Scientist: The target is glutaredoxin 1 from Pseudomonadota: MKVIRWILGRLIILLDFMFSPKPILRDKTSQDLVNTITNRYKLYQYYACPFCVKVRRFLRKESINIEFIDAKDEFHKKDLTQNGGMLKVPCLRVGSKKNQVKWIYESNEIINFISKEIKSI

The starting nanobody, numbered sequentially along its chain, is: EVQLVESGGGLVQPGGSLRLSCAASGFNFDDHNMSWVRQAPGKGLEWVATILSFDDATDYVDSVKGRFTISRDNAKKSLYLQMNSLRAEDTAVYYCAKLKLLRGGLAVLYRGQGTLVTVSS

A model of the two together, with the target as the first chain:
């Protein structure tokens, strides 16, 4: 099972590379405003997770540059579990202060949330 | 019907201060990111500042950082812009606005009539 999962993970990464979405281009002001909104986002993820790849592909297509957090790192694993509520990826952390942080699980919910935020500036 | 009504503009000397207000009605103000934009004489619209609905986080165009403060009062459905250390180049009509990100760039979805700020000796 570990070997099969590893092979499937490599295949997913290969397909993502081969079929990588092209980023949209925005003027400087529009891109700066998008970056200002998304600068508060951190994505807890695993590199080869299919649902994480789905979110990363969306971010690339929309020209959104955010911090990716490796949820296999012990500090980030503990942070996600204790503060997010469960050790599950992908998870979007949204906020500026700890007590004002929103944790959004599920790839489709993350994509819908970000889409709504950047389209309705 | 959405209405945005700006007030508080006037004539002020360089280095002076003004506080702009915007009364909002006709939509759920609490759920919307709000912005100030300005138009200098003979120029196009310039984004000045945005305040997010999620956590009241703010961002500003570089030329006003440290001098202007955007704030909101959801109970009064009001948006404010505190302008300090005013300069001649801040002379413009200031609009309270709701923005939208379109494929072609940033667009004003709603704005008021504007309030004139003149900074002159």
């Amino acid at each position: 099972m570990k070997v099969i999962r590893w092979i499937l993970g490599r295949l997913i990464i290969l397909l993502d590379f081969m079929f990588s979405p092209k980023p949209i281009l925005r003027d400087k002001t529009s891109q700066d405003l998008v970056n200002t909104i998304t600068n508060r986002y951190k994505l807890y993820q695993y590199y080869a997770c299919p649902f994480c790849v789905k979110v990363r592909r969306f971010l690339r297509k929309e020209s959104i540059n955010i911090e990716f957090i490796d949820a296999k790192d012990e500090f980030h694993k503990k942070d996600l579990t204790q503060n997010g509520g469960m050790l599950k990826v992908p998870c979007l952390r949204v906020g500026s202060k700890k007590n004002q942080v929103k944790w959004i699980y599920e790839s489709n919910e993350i994509i819908n949330f970000i889409s709504k935020e950047i389209k309705s500036i | 019907e959405v209405q945005l009504v700006e007030s508080g503009g006037g004539l002020v000397q360089p280095g002076g201060s003004l506080r702009l207000s915007c009364a909002a009605s006709g939509f759920n103000f609490d759920d919307h990111n709000m912005s100030w934009v300005r138009q200098a004489p003979g120029k196009g619209l310039e984004w000045v500042a945005t305040i997010l609905s999620f956590d009241d986080a703010t961002d500003y165009v570089d030329s006003v950082k440290g001098r202007f403060t955007i704030s909101r009062d959801n109970a009064k459905k009001s948006l404010y812009l505190q302008m300090n250390s005013l300069r001649a180049e801040d002379t413009a009509v200031y609009y309270c606005a709701k923005l939208k990100l379109l494929r072609g760039g940033l667009a004003v979805l709603y704005r008021g009539q504007g309030t004139l700020v003149t900074v002159s000796s």

Colleague: Every structure and binding outcome here is computed rather than measured.

Scientist: With F54Y/T58E in the binder, is binding tightened or loosened?

Colleague: Seemingly neither, in the prediction. In CDR2, F54 rests against target V94, while the tyrosine also reaches target R40, S96 and K102. E58 only grazes the target, where T58 has no stable contact. The extra contacts bring no clear benefit, so the starting design remains our template.

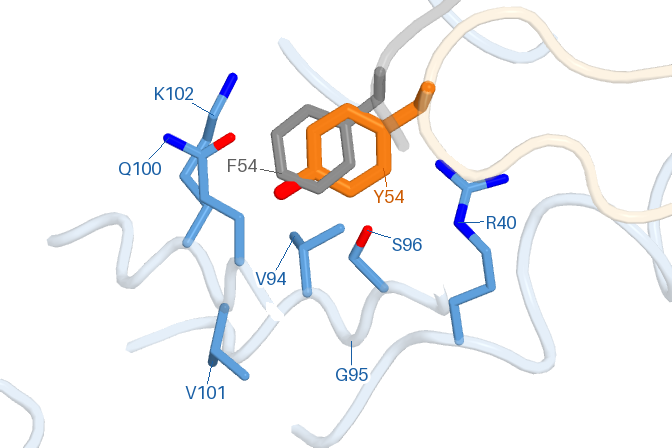
F54Y near target R40, V94, S96 and K102, with the old side chain gray, the new one orange and target residues blue. Only one of the repeated predictions is pictured each time, with dashes for its possible hydrogen bonds; the text goes by what most predictions agree on, which may be fewer bonds.

Scientist: What is the expected outcome of D55S/K98F relative to the template?

Colleague: Likely much impaired. Binder D55 in CDR2 only brushes the target, but binder K98 in CDR3 hydrogen-bonds to target S120 and the backbones of S120 and I121. Phenylalanine's side chain cannot do that, which may explain the loss. However, the variant cannot be placed reliably on the target, and neither mutation is tested alone.

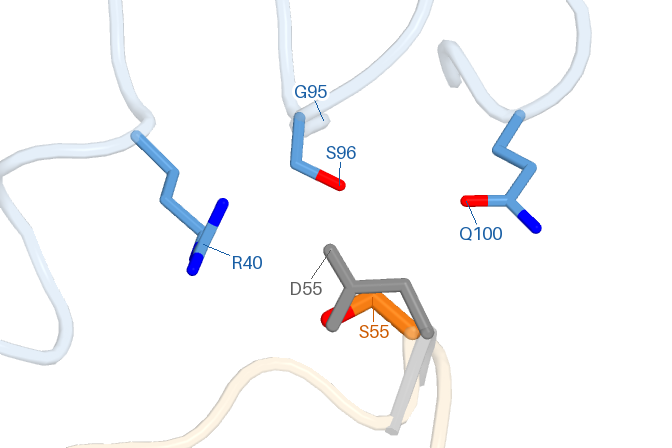
D55S near target R40 and S96, with the variant laid onto the template's pose.

Scientist: What is the net effect of L106V?

Colleague: A predicted net loss in binding. L106 in CDR3 lies against target L33. The shorter valine keeps that contact, and adds packing and a backbone hydrogen bond with target S30. These contacts don't explain the loss, and the template stands.

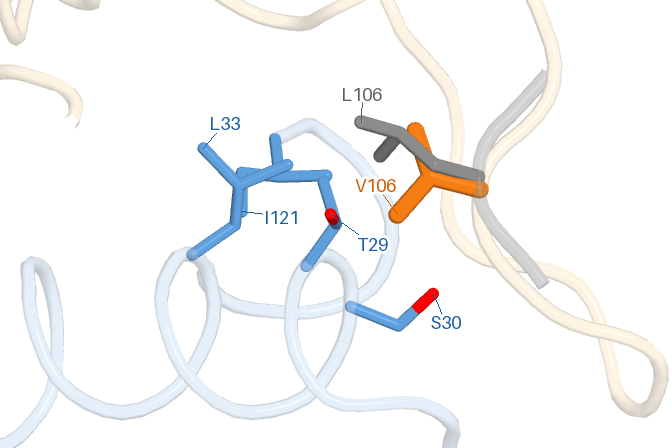
L106V beside target T29, S30 and L33.

Scientist: How would binding shift if the binder took on F54P?

Colleague: It is predicted not to shift. Proline gives up the contact with target V94 and only skims target R40, suggesting that the aromatic ring contributes little. The template is unchanged.

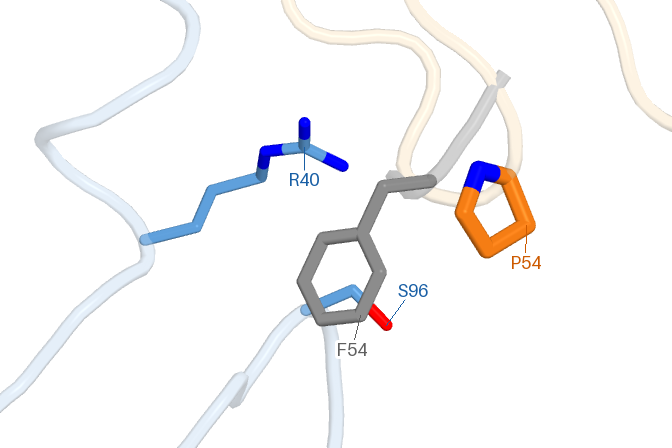
F54P near target R40 and S96, with the old binder laid onto the new pose.

Scientist: Is F54T/D59N likely to gain or lose affinity?

Colleague: It is expected to gain affinity. In place of the ring's contact with target V94, T54 hydrogen-bonds to target R40 and makes a backbone hydrogen bond with target S96. N59, also in CDR2, keeps aspartate's hydrogen bond to target T36 without the charge. A small hydroxyl side chain may suit this polar patch, though either mutation could be responsible. This variant becomes the template.

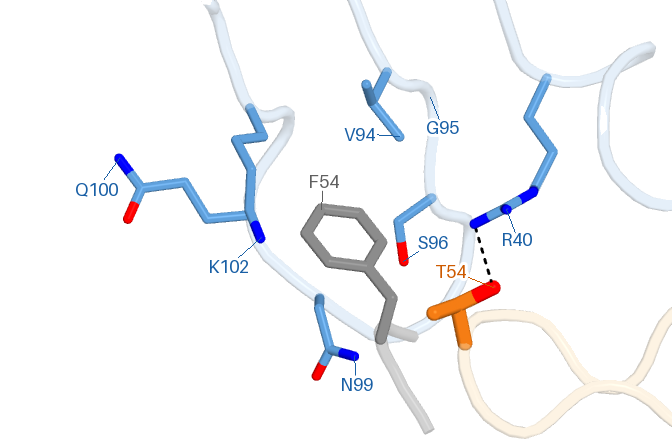
F54T among target R40, V94 and S96.

Scientist: With L101S, is binding tightened or loosened?

Colleague: Loosened, by the look of the model. L101 in CDR3 nestles against target I118 and I121 and pairs backbone to backbone with target K119. Serine retains only the I121 contact. It is probably too small and polar for this hydrophobic patch, and a new backbone bond between binder G104 and target D27 apparently fails to compensate.

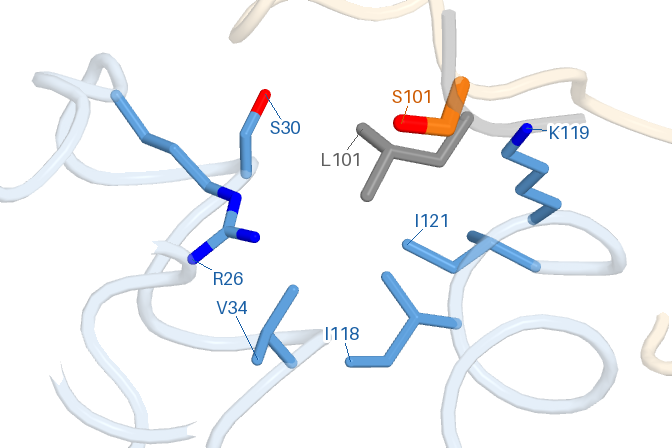
L101S beside target I118, K119 and I121.

Scientist: How is T54L/L99F expected to compare with the template?

Colleague: Binding is likely to be severely impaired. Leucine lacks the hydroxyl with which T54 can bond to target R40, and phenylalanine adds bulk in CDR3, where L99 lightly touches target S120 and I121. Either could hurt, but with no trustworthy pose for the variant, the cause stays uncertain.

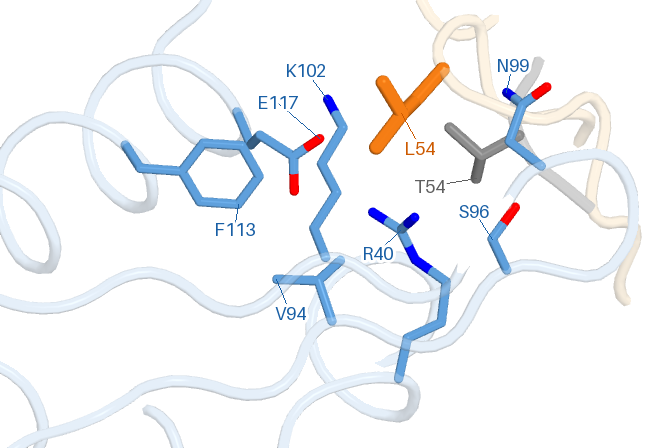
T54L near target R40, V94 and S96.

Scientist: What is the net effect when the template takes L101M?

Colleague: No net effect is predicted. Methionine preserves leucine's contacts with target I118 and I121 and the backbone bond to K119, and also reaches target S30. Set beside serine, this suggests that the position needs a sizeable hydrophobic side chain, with some freedom of shape. The template keeps leucine.

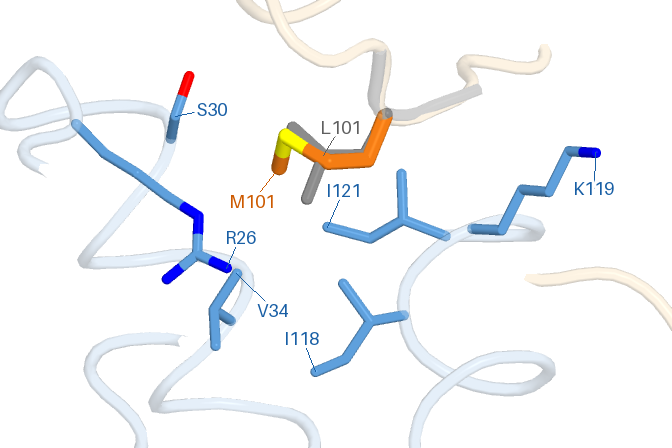
L101M among target S30, I118, K119 and I121.

Scientist: How would binding shift with K100I/L106V?

Colleague: It would probably strengthen, according to the model. In CDR3, K100 hardly meets target K119 and I121, whereas isoleucine settles against K119. Position 106 keeps target L33 and trades I121 for S30. Removing a positive charge near a target lysine could help, and L106V alone is unfavorable in the starting design. Still, the background differs and K100I is never isolated, so the credit goes to the pair. Both enter the template.

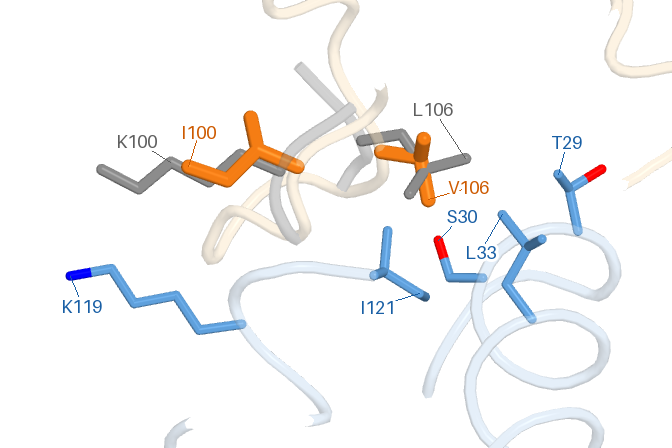
K100I and L106V with target S30, L33, K119 and I121.

Scientist: Would K98V/L101Q gain or lose affinity?

Colleague: It is predicted to lose affinity. Valine drops binder K98's hydrogen bonds to target S120 and finds no lasting contact. Q101 keeps the backbone bond to target K119 and hydrogen-bonds to target R26 and S30, but no longer packs against I118 or K119. New polar contacts seem a poor exchange for those lost, although the blame cannot be divided between the mutations.

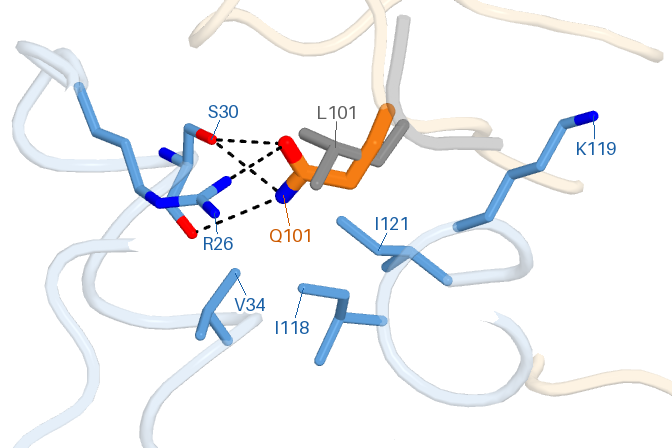
L101Q among target R26, S30, I118 and K119.

Scientist: Does D55E tighten or loosen binding?

Colleague: It tightens it, going by the prediction. D55 lies against target R40 and S96, while glutamate, one carbon longer, forms a salt bridge with the target's K98. Binder D56 also gains hydrogen bonds to target S96 and the backbone of K97. Since the charge is unchanged, the extra reach probably lets CDR2 engage this lysine-bearing loop better. D55E joins the template.

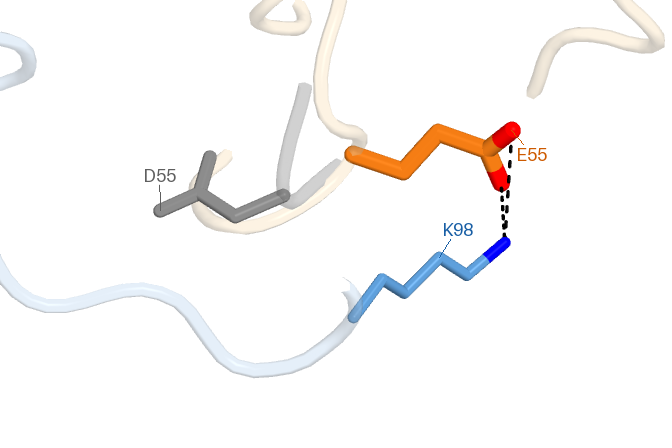
D55E beside target K98, with the old binder laid onto the new pose.

Scientist: What outcome is expected for H32N/A57V?

Colleague: Likely comparable to the template. Position 32 in CDR1 only grazes target S120 with either side chain. In CDR2, A57 brushes target T36, and valine leans on target R40, while binder D56 loses its packing against target S96. Both positions look peripheral, and neither mutation is kept.

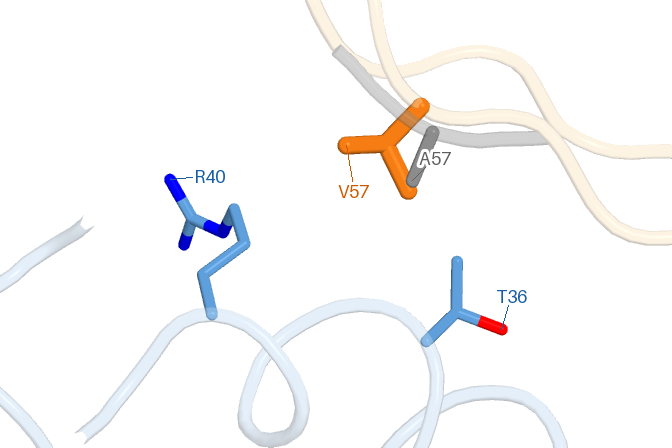
A57V near target T36 and R40.

Scientist: What is the net effect of G104T?

Colleague: None is predicted. Neither glycine nor threonine holds a contact with the target at this CDR3 position, so the added side chain seems to have nothing to work with. Glycine stays.

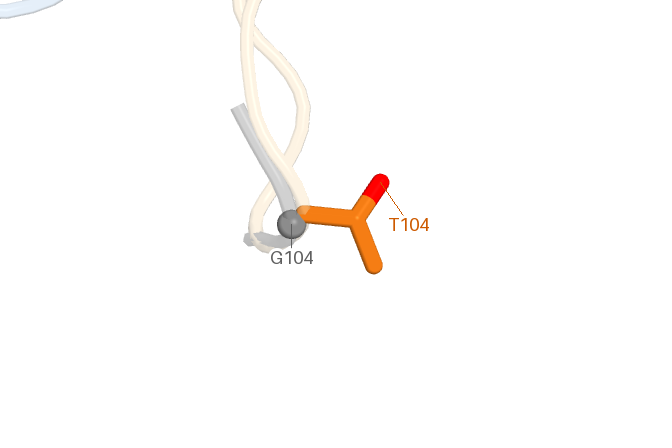
G104T, with no target residue close enough to be drawn.

Scientist: How would binding shift if the binder took on T54A/A57V?

Colleague: The prediction is that it would not shift. In this template, T54 only skims target K98 and N99. Alanine makes a backbone hydrogen bond with that N99, and V57 just reaches target T36 and R40. Binder E55 switches its salt bridge from target K98 to R40 and bonds to the backbone of target S96, while binder D56 loses its bond to S96. These exchanges may cancel out, and the template stays.

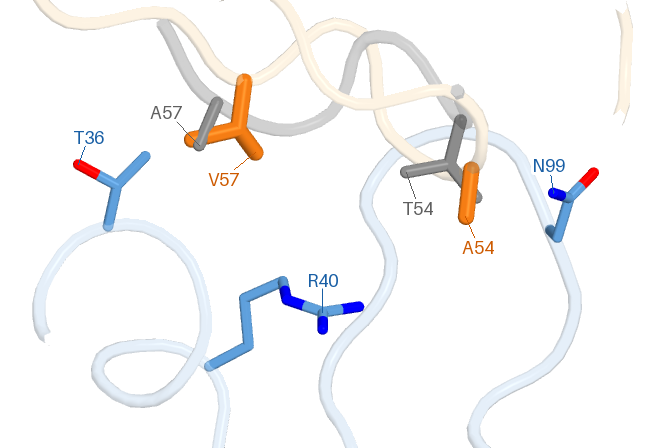
T54A and A57V near target T36, R40 and N99.

Scientist: Is T50Q/L52F likely to gain or lose affinity?

Colleague: It is expected to lose a great deal. In CDR2, T50 sits against target L33 and L52 against target R40. Both replacements keep those contacts, with Q50 adding a hydrogen bond to the backbone of target I121 and F52 reaching target T36 and I37. But binder D56 loses its packing on target S96 and its bond to K97, and framework D62 loses its salt bridge with target K28. The added bulk may shift the binder away from these partners, though neither mutation is isolated.

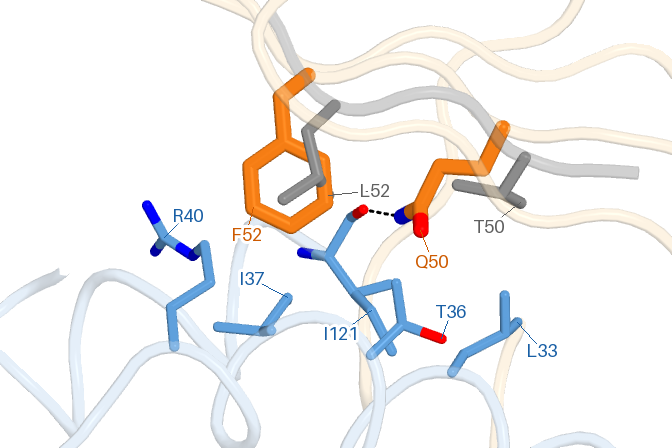
T50Q and L52F among target L33, T36, I37, R40 and I121.

Scientist: Which design comes out best overall?

Colleague: The one carrying F54T/D55E/D59N/K100I/L106V, predicted to bind far better than the start: EVQLVESGGGLVQPGGSLRLSCAASGFNFDDHNMSWVRQAPGKGLEWVATILSTEDATNYVDSVKGRFTISRDNAKKSLYLQMNSLRAEDTAVYYCAKLILLRGGVAVLYRGQGTLVTVSS

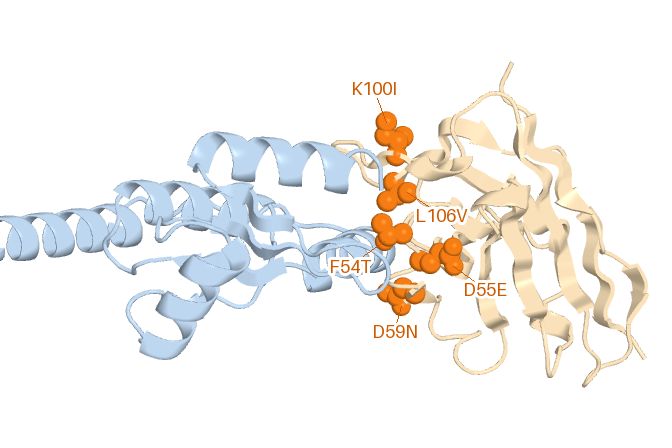
The whole final complex, with the target pale blue, the binder pale orange and side chains that differ from the start as orange spheres.

Scientist: What does this target want from a binder?

Colleague: The predictions favor a CDR3 that grips the target's C-terminal end. That means lysine at binder position 98 to hydrogen-bond with target S120, and leucine or methionine at 101 to cover target I118 and I121 while its backbone pairs with K119. Binder I100 and V106 are favored together, the first against target K119 and the second against target S30 and L33.

Along the target helix from K28 to R40, the modelled binder packs with W47, T50 and L52, hydrogen-bonds through N59 and forms a salt bridge through D62. At the target loop from S96 to K98, the predictions favor glutamate at binder position 55, supported by hydrogen bonds from D56. Binder position 54 needs no aromatic ring, and 32, 57 and 104 tolerate the changes tried.

The predictions argue against a small polar residue at binder position 101, against enlarging 50 and 52 together, and against T54L/L99F. Both variants that replace binder K98 are also expected to bind more weakly, so that lysine is best kept.